# Substitutions at the interface of an antibody Fv and an SRPBCC family protein

The starting design is an antibody Fv modelled against an SRPBCC family protein from a Planctomycetaceae bacterium. All structures and outcomes here come from prediction, not experiment, and real binding may differ.

Target sequence: MEEQVLTVKASPERVYAFFSRPEQLSQAMASIEHCELLPGGKVRWVLEEKVDQGIRFRGDYIVAYDGDGAEHVSWRSVEGNMRNDGDVWIKSLPGGGSEVRYRESVEPELPITPLMARLIKPLVARELRREIIQFLERVRDHLSN

Starting design: VH: QVQLQESGAEVMKPGASVKISCKATGYTFTDYVMEWMKQRPGGGLEYIGEILPQDGSAYYNEKFKGKATFTADTSSNTAYMQLSSLTSEDSAVYYCARKGILRQYWGQGTTLTVSS VL: DIELTQSPATLSVTPGDSVSLSCRASQSVDDYLHWYQQKSHEPPRLLIKYASTRVSGIPSRFSGSGSGTDFTLSINSVETEDFGMYFCGQNDDVPYTFGGGTKLEIK

A model of the two together, with the target as the first chain:
Amino acid sequence: MEEQVLTVKASPERVYAFFSRPEQLSQAMASIEHCELLPGGKVRWVLEEKVDQGIRFRGDYIVAYDGDGAEHVSWRSVEGNMRNDGDVWIKSLPGGGSEVRYRESVEPELPITPLMARLIKPLVARELRREIIQFLERVRDHLSN
Amino acid sequence: QVQLQESGAEVMKPGASVKISCKATGYTFTDYVMEWMKQRPGGGLEYIGEILPQDGSAYYNEKFKGKATFTADTSSNTAYMQLSSLTSEDSAVYYCARKGILRQYWGQGTTLTVSS
Amino acid sequence: DIELTQSPATLSVTPGDSVSLSCRASQSVDDYLHWYQQKSHEPPRLLIKYASTRVSGIPSRFSGSGSGTDFTLSINSVETEDFGMYFCGQNDDVPYTFGGGTKLEIK
């Protein structure tokens, strides 16, 4: 699980729209092959295949998005080979910007045995953390211009 | 949709071997680990182990090493578990499952009865 | 092996009662603890994943809490369809293990 707090120049309304609209959100995500809107506020994400240390993985999973219309967006994985659960809490700042609290839990179901999974777990966690931080840097740039 | 269909109930004599099948449909068979579980009457579940059909690599719970052997046939999308040297302690329901991080799909169970 | 100890072994309740089921692990499993329901002659059904996340389609009267070694499954206002066996299972480390179960039965 990764938690970060961002300060952005965008209004709370613009921040909420960015995180609640998967097509906008995907512009800050790297390595997306396909994004498909599904009934009931669900989205199918298909990631580009990665091969790392001989392990081949392509994320293909469905996430349900929900929100209160103003201050909180959430998503929870419902099916597929990747846990991706998250929350965004938005607070307006004096002077017109926003504070964004971001929380995400990401875990791939790699096609490996449990003994190999134990060996590579720290490496996978480090790579996922790096990707989340890079995503949030792109978000900060997008929402401060 | 994902379905796992196990082979039918078996009645076996002590000392025999049995091979239980689990046919997978509705997903890419080689992309997911297949797990095997045992449940004796009135008992909890026991994890036997798992196989990755892509390369046949497997993990066995130490309790079941020498008892269970996993194989997978990628041309028929079928996983197999062979149980050897059967005893009355092997009488149970056996499940295959494609367990995932978000959802799990279980076979209907195969009842094995070992009696003399 | 990580041992999961469930208590109580049996809960006898009337529909409408609220109940809590306990699962304790012999060492930390972080949030890699899952709850299952099993009715007679059926495979187990996953109810709660990662200690507290309800699987899609599971009624909101089911909730899970805990992390590390102590976990609780709560059922608010038990319905007649809820009677059966409940198991916890961990997949933090191999071999994966299950608790002995709690039977939820009508009083």

Numbering runs sequentially along each chain, not by an antibody scheme. Residues marked VH or VL belong to the binder, and all others to the target.

CDR-H3 lies across the target's strands and loops, with VH Ile101 and VH Leu102 covering Met82 and Arg83, and VH Arg103 and VH Tyr105 engaging Glu79. Alongside, VL Asp31 pairs with Arg83 and VL Tyr32 hydrogen-bonds to Glu107. CDR-H2 and CDR-L3 gather around Pro114 in a target helix, where VL Asp92 and VL Asp93 form salt bridges with Lys121 and Arg118. Each mutant is made from and compared with the baseline, the best design up to that point.

## 1. VH L102A

VH Leu102, in CDR-H3, rests against target Ser77 through Gly80, Met82 and Arg83. Shortening it to alanine brings no appreciable predicted change, and the baseline stays.

The alanine makes no lasting contact. VH Ile101 shifts from Arg83, Glu107 and Glu109 toward Glu79 and Gly80, and VL Lys49 gains a hydrogen bond to the Val78 backbone. This rearrangement may compensate for the missing leucine.

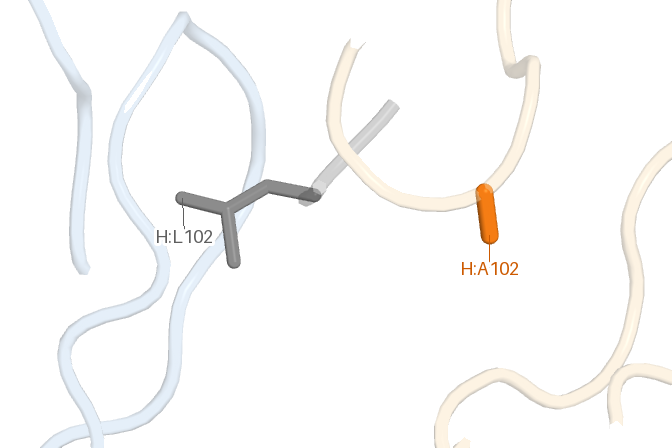
VH L102A, with the old binder laid onto the new pose and no target residue near enough to draw; close-ups show old side chains in gray, new ones in orange and target residues in blue. Only one of the repeated predictions is pictured each time, with dashes for its possible hydrogen bonds; only those that persist from model to model count as bonds in the text.

## 2. VH V33T

VH Val33, in CDR-H1, only grazes target Ile112. Threonine gives a predicted gain and enters the baseline.

The new side chain is similar in shape, with a hydroxyl replacing a methyl, and touches Ile112 just as lightly. The contacts do not explain the gain.

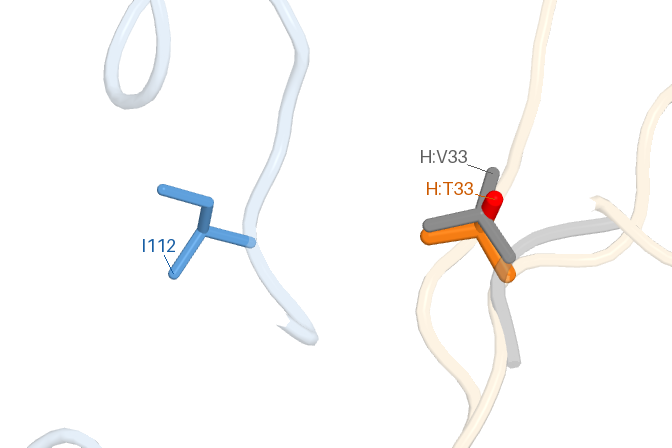
VH V33T beside target Ile112.

## 3. VL Y32L/K49L/V94I

VL Tyr32 lies against target Glu107 and hydrogen-bonds to it, framework residue VL Lys49 bonds to the backbone of Ser77 and Val78, and VL Val94 touches Pro114. The mutant shows a large predicted loss and is set aside.

It cannot be placed reliably on the target. Neither leucine side chain can donate a hydrogen bond, a plausible cause, though the three substitutions are not separated here.

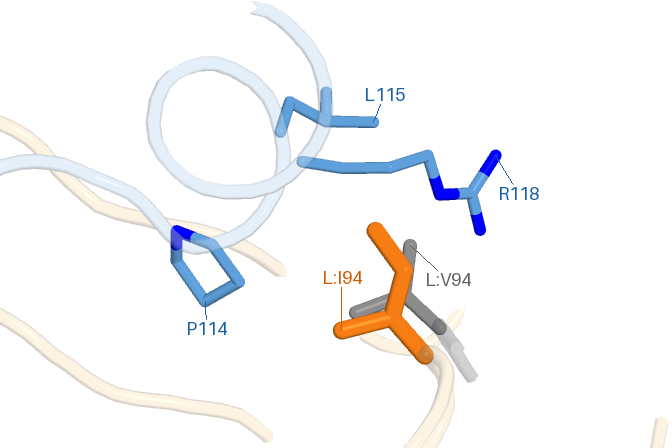
VL V94I with target Pro114, Leu115 and Arg118.

## 4. VH G100D and VL D93T

VH Gly100, in CDR-H3, brushes target Glu109, while VL Asp93, in CDR-L3, forms a salt bridge with Arg118. A large predicted loss follows, leaving the baseline unchanged.

No dependable binding mode emerges. The new aspartate may repel Glu109 or strain the loop, and threonine lacks the charge to pair with Arg118. Either could be responsible.

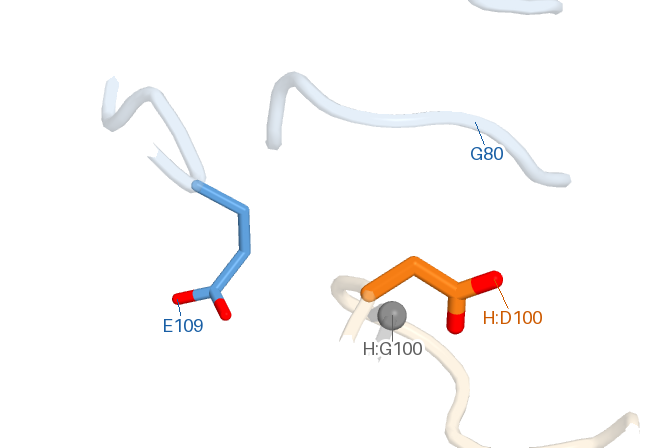
VH G100D with target Gly80 and Glu109.

## 5. VH L52Q/S57D

In CDR-H2, VH Leu52 sits against target Pro111 and VH Ser57 just reaches Thr113. The result is a predicted loss, and neither substitution is kept.

VH Gln52 retains Pro111 and adds a hydrogen bond to the Ile112 backbone, while VH Asp57 meets Thr113 more fully. Despite these added contacts, the cost of shielding polar groups from water against a largely nonpolar loop may outweigh the benefit.

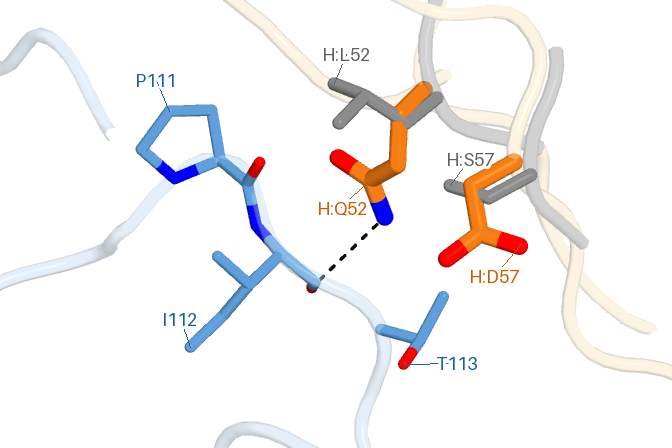
VH L52Q/S57D with target Pro111, Ile112 and Thr113.

## 6. VH Q104Y and VL Y50D

VH Gln104 has no persistent target contact, and VL Tyr50, in CDR-L2, lies along target Arg83. The baseline holds, as this pair produces a predicted loss.

VH Tyr104 also stays clear of the target. VL Asp50 forms a salt bridge with Arg83, but VL Asp31 loses its own, and the hydrogen bonds from VL Tyr32 to Glu107 and from the VH Ile101 backbone to Glu109 disappear. The new ion pair seems to replace an existing one while unsettling its surroundings, although the VH substitution may contribute.

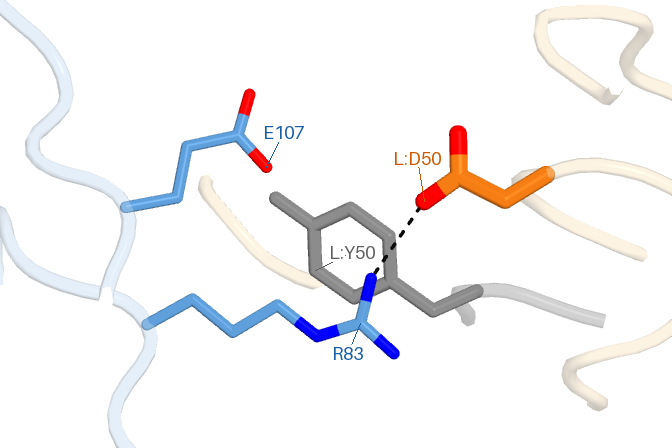
VL Y50D with target Arg83 and Glu107.

## 7. VH T33I/I101T and VL S56A

VH Thr33 and VL Ser56 lightly touch target Ile112 and Lys42, respectively. VH Ile101 contacts Arg83 and hydrogen-bonds through its backbone to Glu109. Together the substitutions cause a large predicted loss and are dropped.

The mutant's position on the target is uncertain. A smaller, more polar residue at the centrally placed VH 101 is a reasonable suspect, but it is not tested alone.

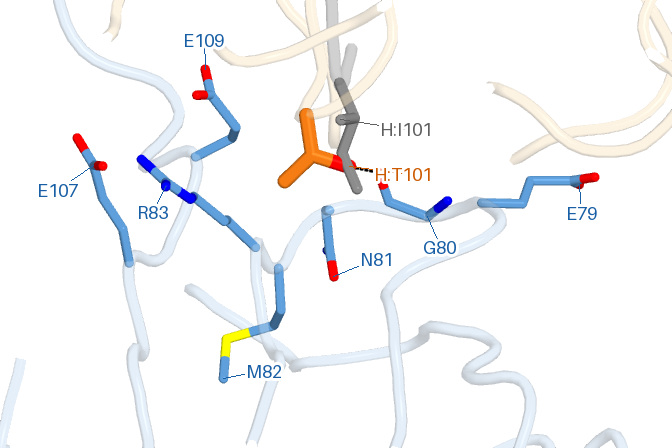
VH I101T with target Glu79 through Arg83, Glu107 and Glu109.

## 8. VH Y59K

VH Tyr59, in CDR-H2, leans on target Pro114. With lysine there, the predicted loss is large and the baseline is retained.

No trustworthy pose is found. Aromatic rings stack well against proline, and a flexible, charged lysine probably cannot supply that surface. Nearby target Arg118 may also disfavor the positive charge.

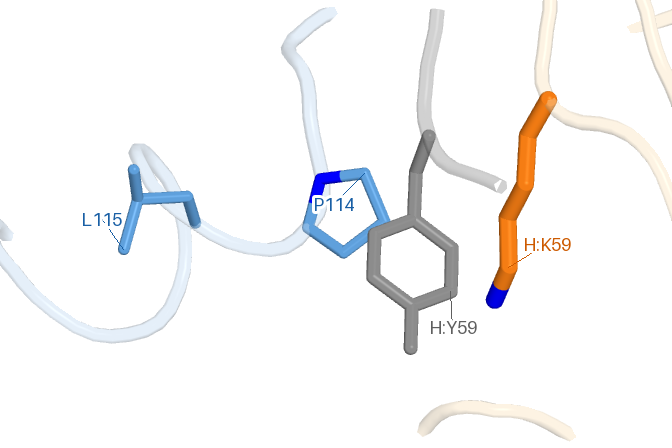
VH Y59K with target Pro114 and Leu115.

## 9. VH Y32H

VH Tyr32, in CDR-H1, contacts target Asn81. Histidine yields a predicted gain, making this mutant the baseline.

VH His32 hydrogen-bonds to Glu109. In addition, VH Ile101 now reaches Asn81, and VH Arg103 regains the salt bridge with Glu79 seen in the starting design. A donor positioned for the Glu109 carboxylate likely accounts for part of the gain.

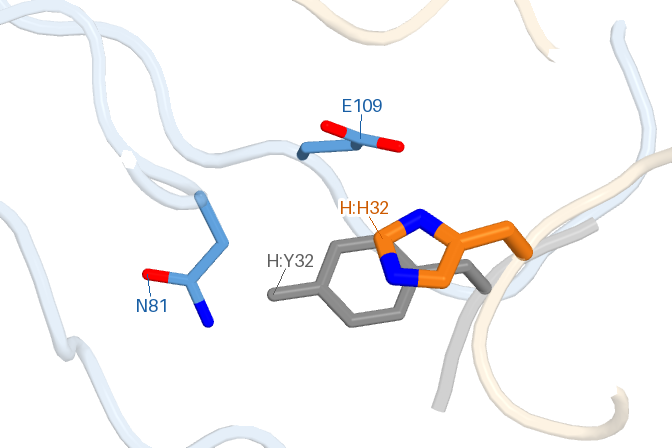
VH Y32H with target Asn81 and Glu109.

## 10. VH R103D and VL V94I

VH Arg103 lies against target Glu79 and pairs with its charge, while VL Val94 touches Pro114. The outcome is a predicted gain, and both substitutions carry forward.

VL Ile94 extends across Pro114, Leu115 and Arg118. VH Asp103 only skims Val78, Glu79 and Gly80, and VH Leu102 loses Gly80. Broader nonpolar contact with the helix is the more evident explanation, though neither substitution is isolated. The salt bridge from VH 103 appears dispensable, and the loss in mutant 3 now looks more likely to stem from its leucines.

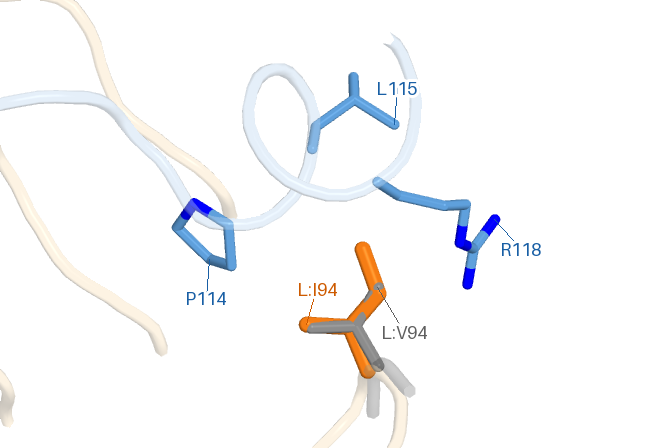
VL V94I with target Pro114, Leu115 and Arg118.

## 11. VH H32R/G100S

VH His32 hydrogen-bonds to target Glu109, which VH Gly100 touches faintly. This combination registers a predicted loss and is not adopted.

VH Arg32 lies against Glu109 and forms a salt bridge, VH Ser100 grazes Gly80 and Glu109, and VH Leu102 recovers Gly80. These contacts offer no clear reason for the loss.

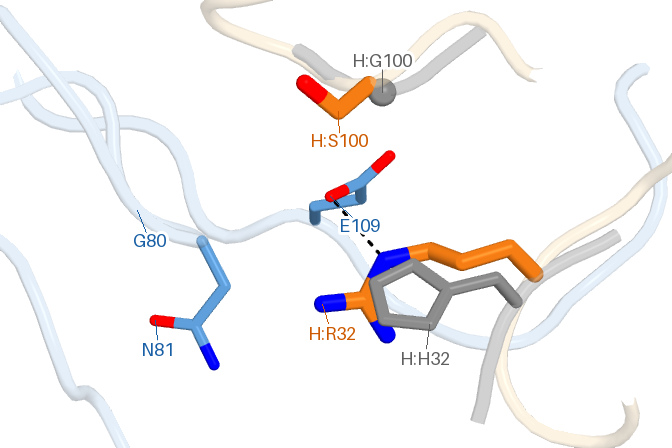
VH H32R/G100S with target Gly80, Asn81 and Glu109.

## 12. VH H32R

Here VH His32, the hydrogen-bond partner of target Glu109, is replaced on its own. The prediction is essentially unchanged, so histidine remains.

Arginine again forms the salt bridge, which apparently serves no better than the hydrogen bond. The comparison points to VH G100S as the source of the preceding loss, at least alongside arginine. CDR-H3 may need glycine's small size or backbone freedom, which would also fit mutant 4.

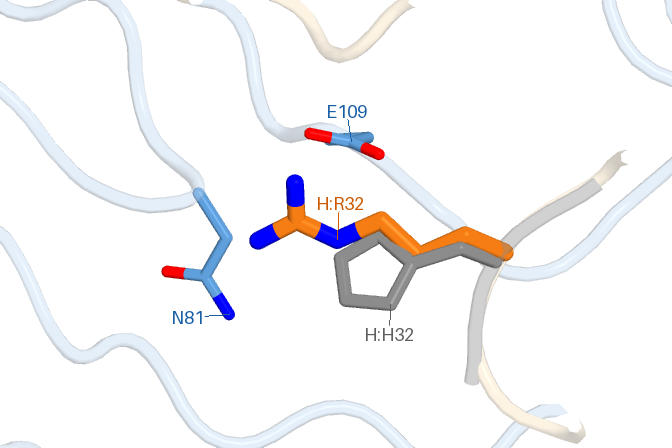
VH H32R with target Asn81 and Glu109.

## 13. VH T33P/L102P/D103I

VH Thr33 grazes target Ile112, VH Leu102 contacts Ser77, Glu79 and Arg83, and VH Asp103 sits at the edge of Val78 through Gly80. The triple mutant delivers a predicted gain and becomes the baseline.

VH Pro33 meets Glu109, VH Pro102 lies along Ser77 through Gly80, and VH Ile103 rests on Glu79. VH His32 fits more closely against Glu109 and VH Leu52 extends to Ile112 and Thr113, although VH Ile101 loses Asn81. The prolines may steady their loops, and isoleucine removes a negative charge near Glu79. Their separate contributions are unknown.

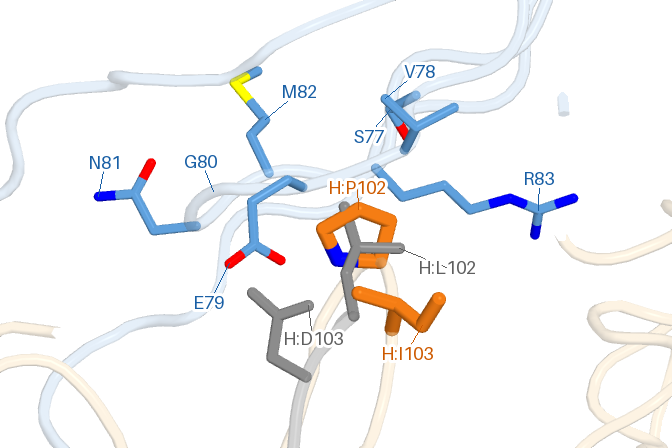
VH L102P/D103I with target Ser77 through Arg83.

## 14. VH R98N/K99S

At the base of CDR-H3, VH Arg98 forms a salt bridge with target Glu79, and VH Lys99 lightly touches Glu109 and Pro114. Replacing both leads to a large predicted loss, and the baseline stands.

The mutant has no reliable docked arrangement. Removing two positive charges probably weakens attraction to the two glutamates, and may also alter the loop's shape.

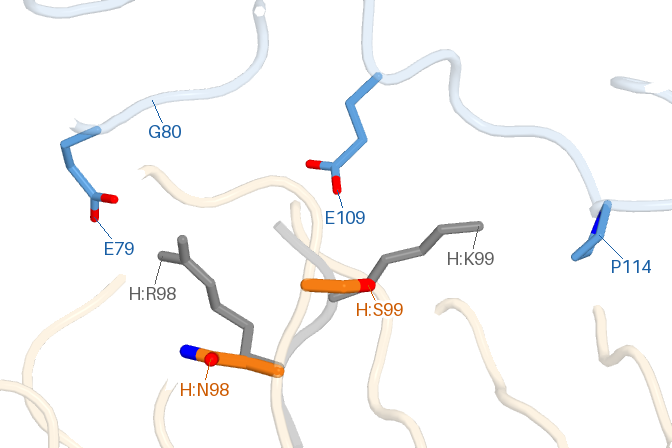
VH R98N/K99S laid onto the earlier design's pose, with target Glu79, Gly80, Glu109 and Pro114.

## The final design

The best design is mutant 13, which differs from the start by VH Y32H/V33P/L102P/R103I and VL V94I. It shows a large predicted gain over the starting design, and its interface is modelled with confidence.

Final sequence: VH: QVQLQESGAEVMKPGASVKISCKATGYTFTDHPMEWMKQRPGGGLEYIGEILPQDGSAYYNEKFKGKATFTADTSSNTAYMQLSSLTSEDSAVYYCARKGIPIQYWGQGTTLTVSS VL: DIELTQSPATLSVTPGDSVSLSCRASQSVDDYLHWYQQKSHEPPRLLIKYASTRVSGIPSRFSGSGSGTDFTLSINSVETEDFGMYFCGQNDDIPYTFGGGTKLEIK

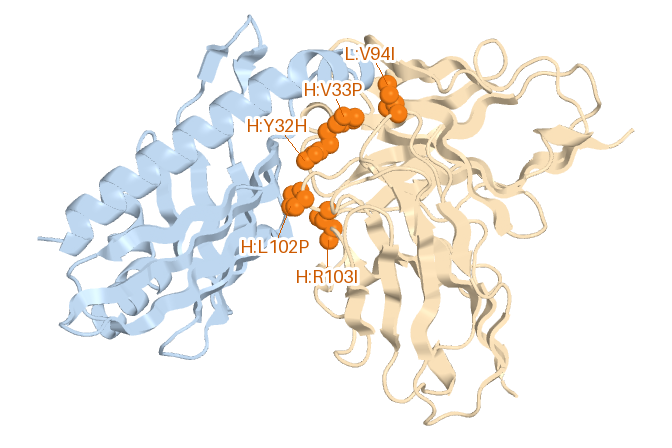
The final complex, with the target in pale blue, the binder in pale orange and side chains that differ from the start as orange spheres.

## What the predictions favor

Around target Glu79 and Glu109, the predictions favor donors and positive charge: VH Arg98 and VH Tyr105 for the first, and histidine or arginine at VH 32 for the second. The best design fills this area with VH Pro33, VH Pro102 and VH Ile103, while VH Ile101 spans Met82, Arg83, Glu107 and Glu109. VH 102 and 103 accept quite different side chains.

From target Pro111 to Leu115, nonpolar surfaces are preferred, supplied by VH Leu52, VL Ile94 and the ring of VH Tyr59, which has the most direct support. Polar contacts complete the interface: VL Asp31, Asp92 and Asp93 pair with target Arg83, Lys121 and Arg118, VL Tyr32 bonds to Glu107, and VL Lys49 to the Ser77 backbone.

The predictions disfavor lysine at VH 59 and, on evidence from combined substitutions, a side chain at VH 100, polar replacements at VH 52 or 101, an acid at VL 50, and removal of the VL donors or the charges at the base of CDR-H3. An added hydrogen bond or salt bridge does not by itself ensure a predicted gain.